Interviewer: The target is a diguanylate cyclase from an Atribacteria bacterium, possibly one domain of it; such enzymes make the signalling molecule cyclic di-GMP. The binder is a 63-residue minibinder.
Target sequence: MLYLDVDKFKEINDTYGHKEGDRVLKEVAHLFKSTLREIDIICRIGGDEFLLIFPESSLNDVPLIRERLSKNLEKLSQSLNKPYKISFSIGLSVYDPFNPQPVEKLIHLADQRMYEDKNKKDEKHRKE
Starting binder: MLKEAFKYFFEDPGDEEEAKRNLKIAKEVLRKYLEELEKENENGEINDDTELVIVFIRFRRSQ

In silico complex, binder last:
Amino acid sequence: MLYLDVDKFKEINDTYGHKEGDRVLKEVAHLFKSTLREIDIICRIGGDEFLLIFPESSLNDVPLIRERLSKNLEKLSQSLNKPYKISFSIGLSVYDPFNPQPVEKLIHLADQRMYEDKNKKDEKHRKE
Amino acid sequence: MLKEAFKYFFEDPGDEEEAKRNLKIAKEVLRKYLEELEKENENGEINDDTELVIVFIRFRRSQ
């Protein structure tokens, strides 16, 4: 493993990864458009971050949503002929109308769970 | 109802200011949608299908 998300490596990626990142993000957007429902919302919130919203979906749908996204993103990564592999971290939260929470809390919880997912994947690779 | 927000997707992944606007728009759309769901819940029209899932995805390049 040659690249880490330390500040030094982030600077290197920013220096010559912008055009390549834009190309990857366009491919991701096409993938999402082909696999998500018309009512679903996809929002880019940074250079490499997305926020997705799935109306009319519940906690029971989470495993299916996660598996579908992971499978399609893996296919995209394999179809790209690049010297790097694309990985991702996913965090989800669910709005319960019988226990409503502010939008900011729902977004924060999903972001926190994304960080937990990153740690889980890192631990799995180390234990091999 | 929420479909109009889709027009801001990715065709030209813009600069940092566009990304901030996208997040702000998504929050506003969500807030209005949740307000409507709460009115439907008061009328007894809400069921299990009125929940929604929010997903954050961060992409990384490695190697």
What does the site look like?

Designer: It is mostly greasy. Two target strands, roughly I41-F54 and K85-Y95, lie among helices that offer V28, L69, V103, I107 and M114. Charged residues such as E49, D96, E104 and K118 sit among them. The binder's strand, residues 52-62, makes backbone hydrogen bonds to both target strands, while its long helix covers Y95, V103 and I107. Everything here, poses and binding changes alike, comes from a model scoring predicted interfaces, not from experiments.

Interviewer: The first candidate combines R31->L, E38->S and R58->L. What happens?

Designer: The trio is predicted to impair binding, so the incumbent stays. In the incumbent, R58 on the strand packs on target E49 and M114 and forms a salt bridge with E49; R31 and E38, on the long helix, make only light contact. The model gives the altered side chains no reliable placement. Losing the positive charge opposite E49 may hurt, but the three mutations aren't separated.

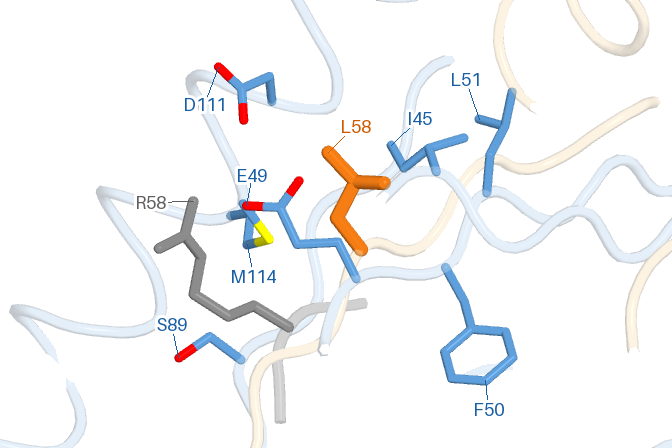
R58->L, with the old side chain in gray, the new one in orange and target residues including E49, F50 and M114 in blue, laid onto the earlier design's pose. Throughout, dashed lines are the polar contacts of just the one model drawn; some don't hold up in repeat predictions, and the text doesn't count them.

Interviewer: Next, L23->M, V53->I and F59->I together?

Designer: Predicted to be neutral; none is carried forward. M23, on the helix, still packs on target I45 and adds I107. I53, on the strand, gives up I65 and L92 but picks up F54. I59 keeps V28, F50 and L73, trading I86 and F88 for L25. Each swap exchanges one greasy side chain for another, which probably explains the small effect.

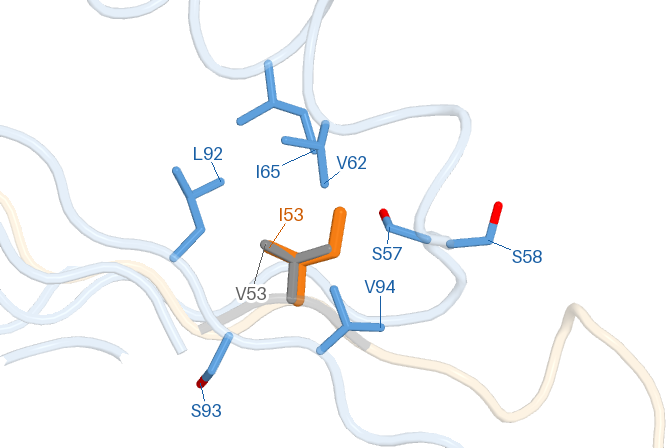
V53->I beside target residues S57, V62, I65 and L92.

Interviewer: And Y33->N with R60->M?

Designer: This pair is predicted to be deleterious, and the incumbent is kept. Y33 only grazes target P55 from the helix. R60 packs on K118, a residue of like charge, while its backbone bonds to S87. Neither replacement gets a dependable pose, so the contacts don't show which mutation matters or why.

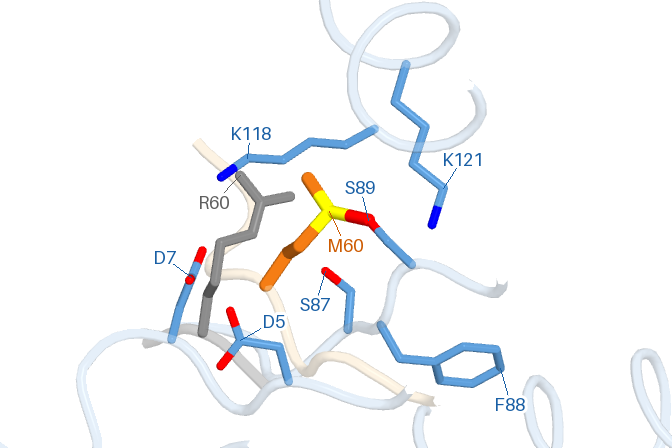
R60->M near target residues S87, K118 and K121.

Interviewer: Now F10->T, N22->R and L34->F?

Designer: Binding is predicted to improve, and all three mutations enter the new incumbent. T10, in a loop, leaves target I42 and packs on K33. R22 keeps the side-chain hydrogen bond to the backbone of R44 that N22 made. On the helix, F34 holds Y95 and V103 and reaches L106 as well. A larger aromatic ring plausibly suits that greasy patch, though the gain belongs to the trio.

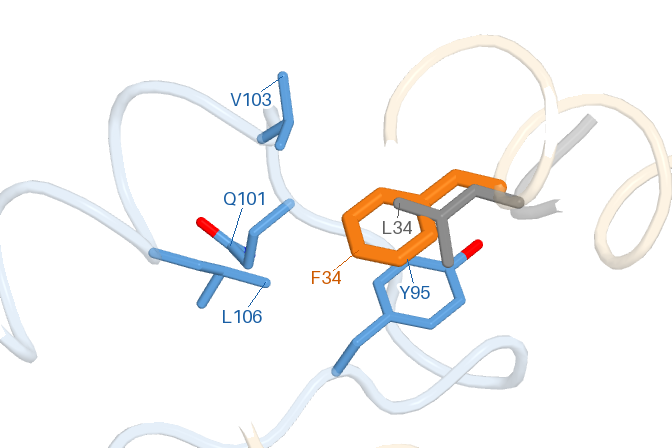
L34->F among target residues Y95, Q101, V103 and L106.

Interviewer: What about L23->M again, this time with F56->L?

Designer: It is predicted to be beneficial, so both mutations are carried forward. M23 packs on target I45, which L23 only brushes in this incumbent. L56, mid-strand, lets go of I45 and I107 but packs on D111 and M114 while retaining L51, A110 and the backbone bonds to G91. A smaller greasy residue seems to fit there, but the pair isn't split.

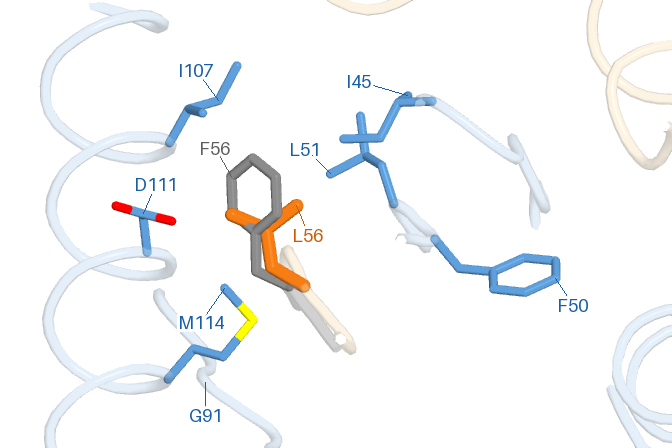
F56->L beside target residues L51, G91, D111 and M114.

Interviewer: L37->F and V53->I?

Designer: Together they are predicted to impair binding, and the incumbent stands. F37, near the helix end, keeps target Y95 but loses P97. I53 drops I65 and L92 and gains D61. Contacts from L30 to I107 and from Y33 to P55 also disappear. V53->I sits in an earlier neutral trio, so it isn't an obvious culprit, but the blame can't be assigned.

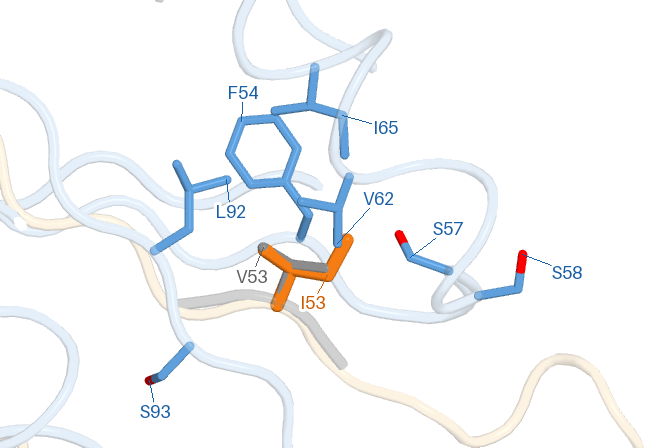
V53->I in this pairing, near target residues F54, S57, V62 and L92.

Interviewer: Y33->F on its own?

Designer: Neutral, by prediction, so Y33 remains. The phenylalanine still packs on target P55 and adds I41 and I53, while M23 loses I45. Y33's hydroxyl makes no recorded hydrogen bond to the target, which may be why removing it changes little.

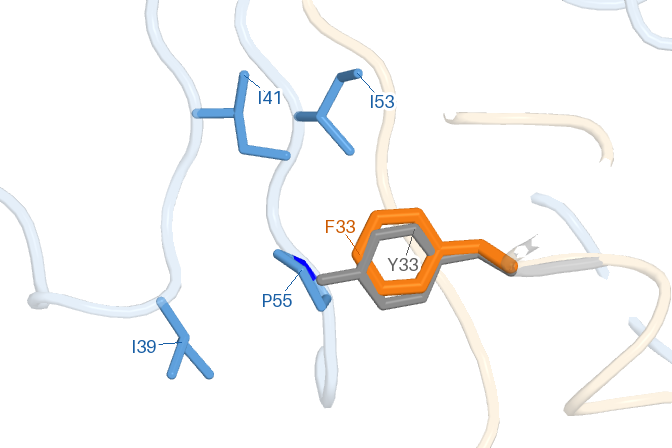
Y33->F near target residues I41, I53 and P55.

Interviewer: Then L52->Q with L56->Y?

Designer: The candidate is predicted to be deleterious and is set aside. At the start of the strand, Q52 loses target I53 and the backbone bonds to S57, though it packs on Y95. Y56 keeps all of L56's contacts and adds I45. A polar amide among greasy neighbours is a plausible cost, but the tyrosine could contribute too.

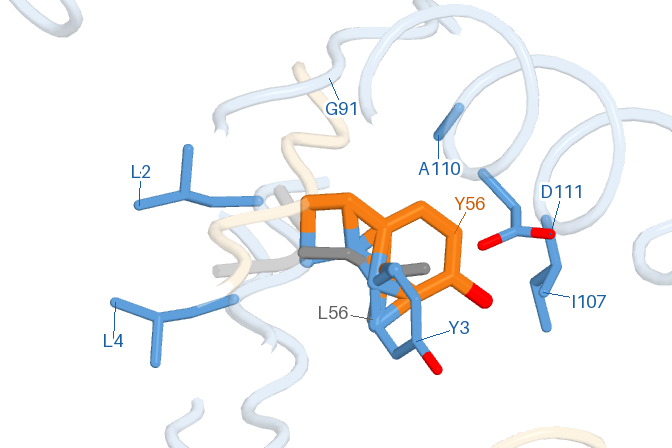
L56->Y beside target residues G91, I107, A110 and D111.

Interviewer: K3->R, E51->R and R61->G?

Designer: The trio is predicted to be neutral; nothing is kept. R3 forms a salt bridge with target E38. In the loop before the strand, E51 sits near D96, a like charge, whereas R51 makes a salt bridge with it. G61 gives up R61's packing on Y84 and I86. Gains in charge pairing may be offset by that loss.

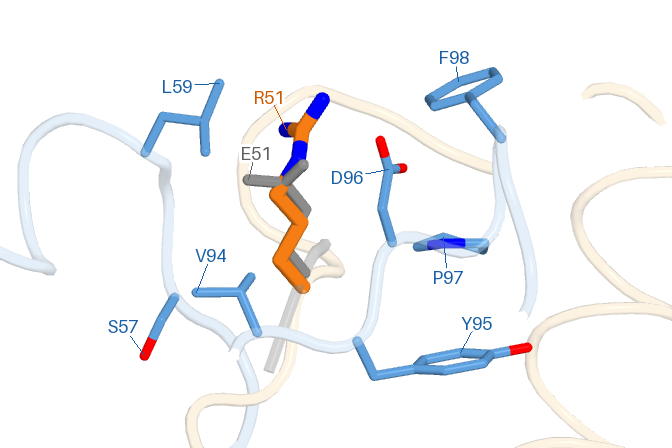
E51->R facing target residues L59, V94 and D96.

Interviewer: F9->M and D48->T?

Designer: No meaningful change is predicted, so the incumbent holds. M9, in a loop, retains both the packing on target C43 and the backbone bonds to R44. Residue 48 has no steady target contact before or after. With so little altered, a neutral prediction is unsurprising.

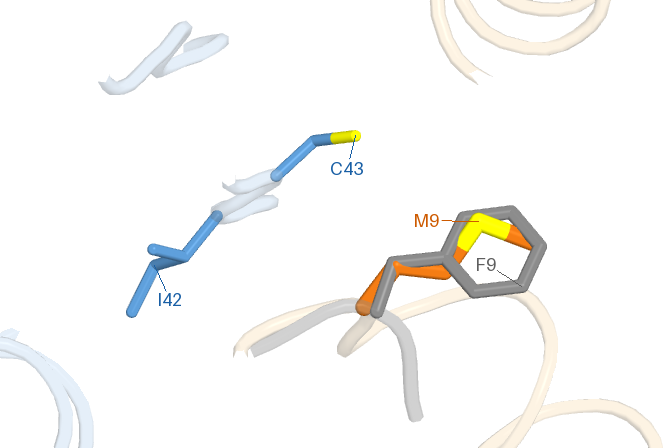
F9->M near target residues I42 and C43.

Interviewer: R31->D, F34->H and I57->L?

Designer: Predicted to impair binding, this trio is not adopted. R31 now has a salt bridge with target E104; D31 loses it. H34 loses L106, though its side chain hydrogen-bonds to the backbone of Q101. L57 swaps L73 for F32, L52 and F88. Putting a negative charge near E104 is a likely problem, but the mutations come together.

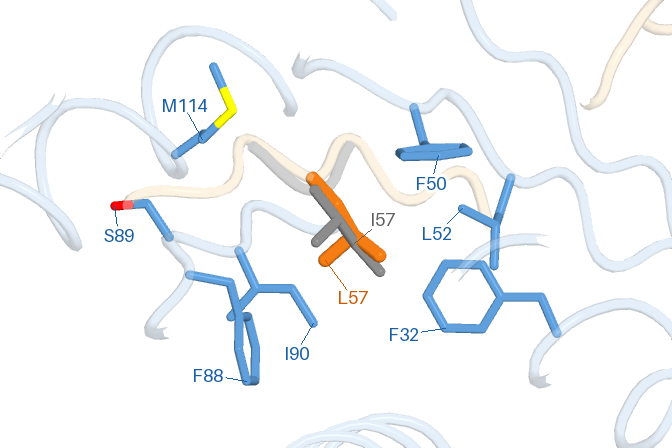
I57->L among target residues F32, F50, L52 and I90.

Interviewer: F34->Y alone?

Designer: That single change is predicted to be deleterious, and F34 stays. The tyrosine still packs on target Y95 but loses V103 and L106. The added hydroxyl is probably unwelcome in such a greasy patch.

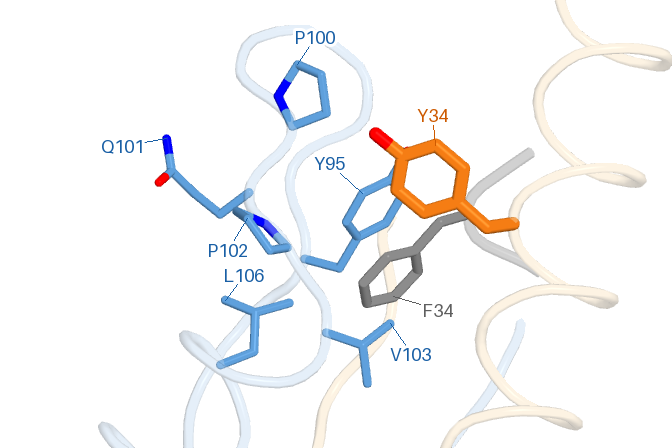
F34->Y near target residues Y95, V103 and L106.

Interviewer: And F34->Y with R61->Y?

Designer: This too is predicted to impair binding, leaving the incumbent in place. Here Y34 keeps Y95, V103 and L106, so lost packing can't be the whole story; a polar group among greasy residues remains a fair inference. Y61, near the strand's end, trades target I86 for F9 and I12 while holding Y84. Its own effect is unknown.

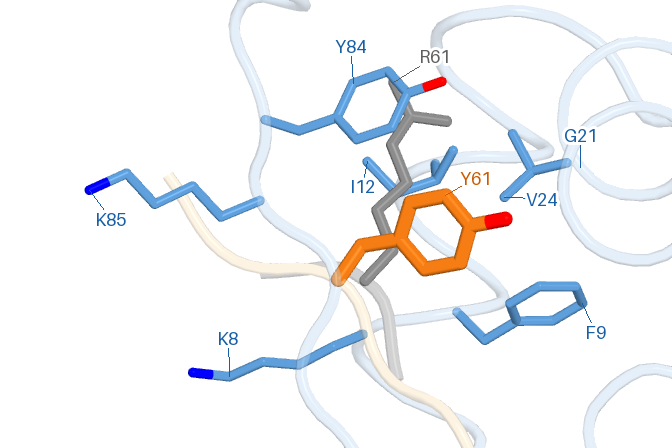
R61->Y beside target residues F9, I12 and Y84.

Interviewer: E51->R paired with V53->I?

Designer: The pair is predicted to be beneficial, and both mutations join the incumbent. R51 replaces a like-charge clash with a salt bridge to target D96 and packs on L59. I53 loses I65 and L92 but gains F54 and D61. Opposite charges at D96 offer the simplest explanation, although each mutation also appears in candidates that don't improve.

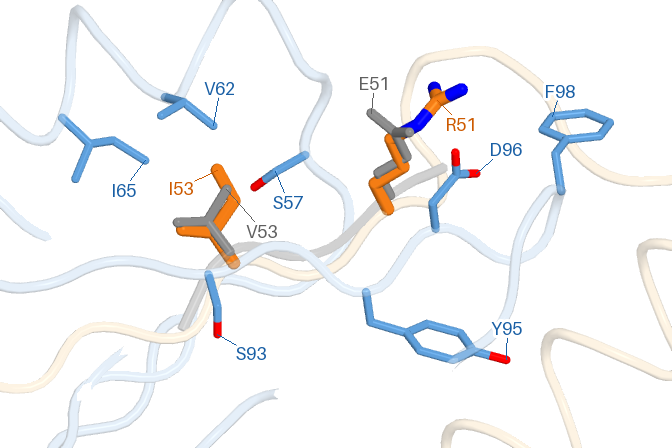
E51->R and V53->I near target residues S57, V62, I65 and D96.

Interviewer: I53->V with I54->Q?

Designer: Strongly deleterious, according to the prediction, so both isoleucines stay. V53 loses only target D61. Q54 loses the backbone bonds to S93 and keeps just faint contacts. Since valine at 53 serves earlier incumbents, the polar Q54 is the likelier cause, though it isn't tested alone.

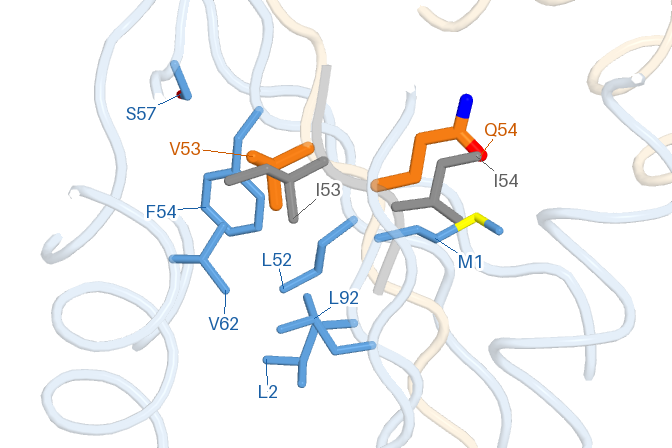
I53->V and I54->Q near target residues L52, F54, V62 and L92.

Interviewer: L2->I and L37->Q?

Designer: Predicted to be neutral, the pair is not carried forward. I2, in the first helix, loses steady contact with target I41 and P55. Q37 still packs on Y95. Neither leucine seems essential in this context.

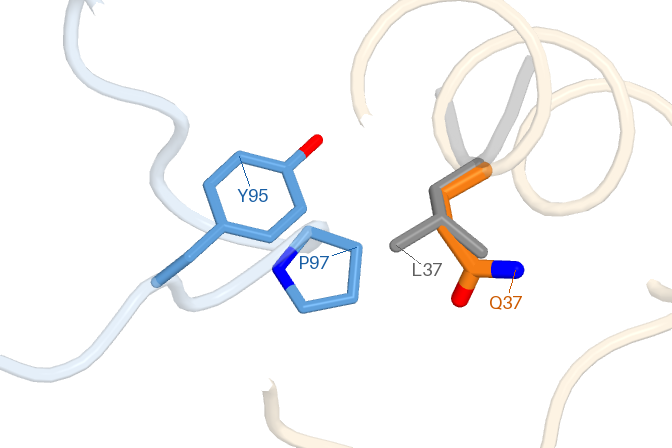
L37->Q beside target residues Y95 and P97.

Interviewer: F6->L by itself?

Designer: It is predicted to improve binding, and L6 enters the incumbent. From the first helix, the leucine keeps target I41 and C43 but loses I53. Elsewhere, K7 gains a side-chain hydrogen bond to the backbone of E38, and E11 gains a salt bridge with K26, while K3 loses its own with E38. The direct contacts alone don't explain the gain.

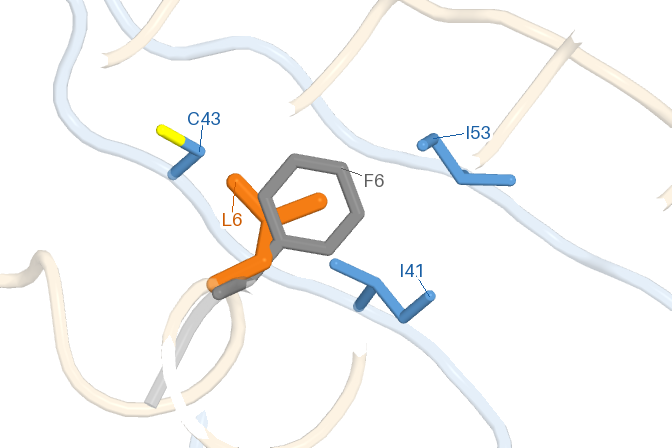
F6->L near target residues I41, C43 and I53.

Interviewer: Which design comes out best overall, and what does it carry?

Designer: The latest incumbent, predicted to bind far better than the start. It carries F6->L, F10->T, N22->R, L23->M, L34->F, E51->R, V53->I and F56->L.
Final binder: MLKEALKYFTEDPGDEEEAKRRMKIAKEVLRKYFEELEKENENGEINDDTRLIIVLIRFRRSQ

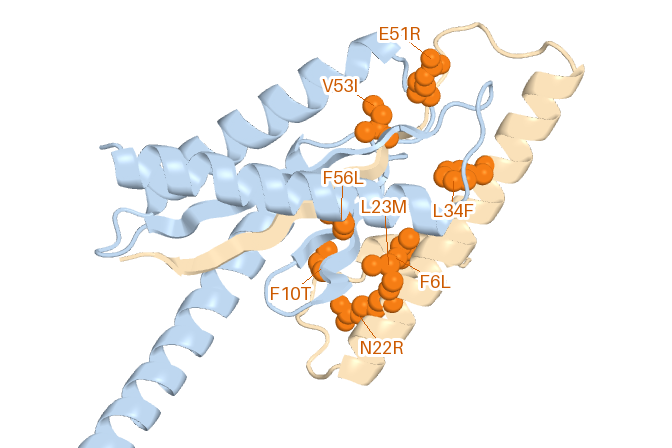
The whole final complex, with the target in pale blue, the binder in pale orange and the side chains that differ from the start as orange spheres.

Interviewer: So what does this target want from a binder?

Designer: Above all, the predictions favor a greasy strand that bonds to both target strands. Positions 53 to 57 and 59 carry much of that interface. Leucine works at 56, and isoleucine or valine at 53. Glutamine at 54 is best avoided, with the caveat that it is tested only in a pair.

On the helix, position 34 wants phenylalanine against Y95, V103 and L106; tyrosine is predicted to be worse even alone. Leucine at 6 is favored over phenylalanine, also on its own.

Charge should complement the target: arginine at 51 for D96, at 58 for E49 and at 31 for E104. Support for these is less certain, because those changes always come in groups. Position 33 accepts phenylalanine as readily as tyrosine, and positions 2, 9, 37 and 48 each tolerate at least one substitution, so they look like poorer places to seek large predicted gains.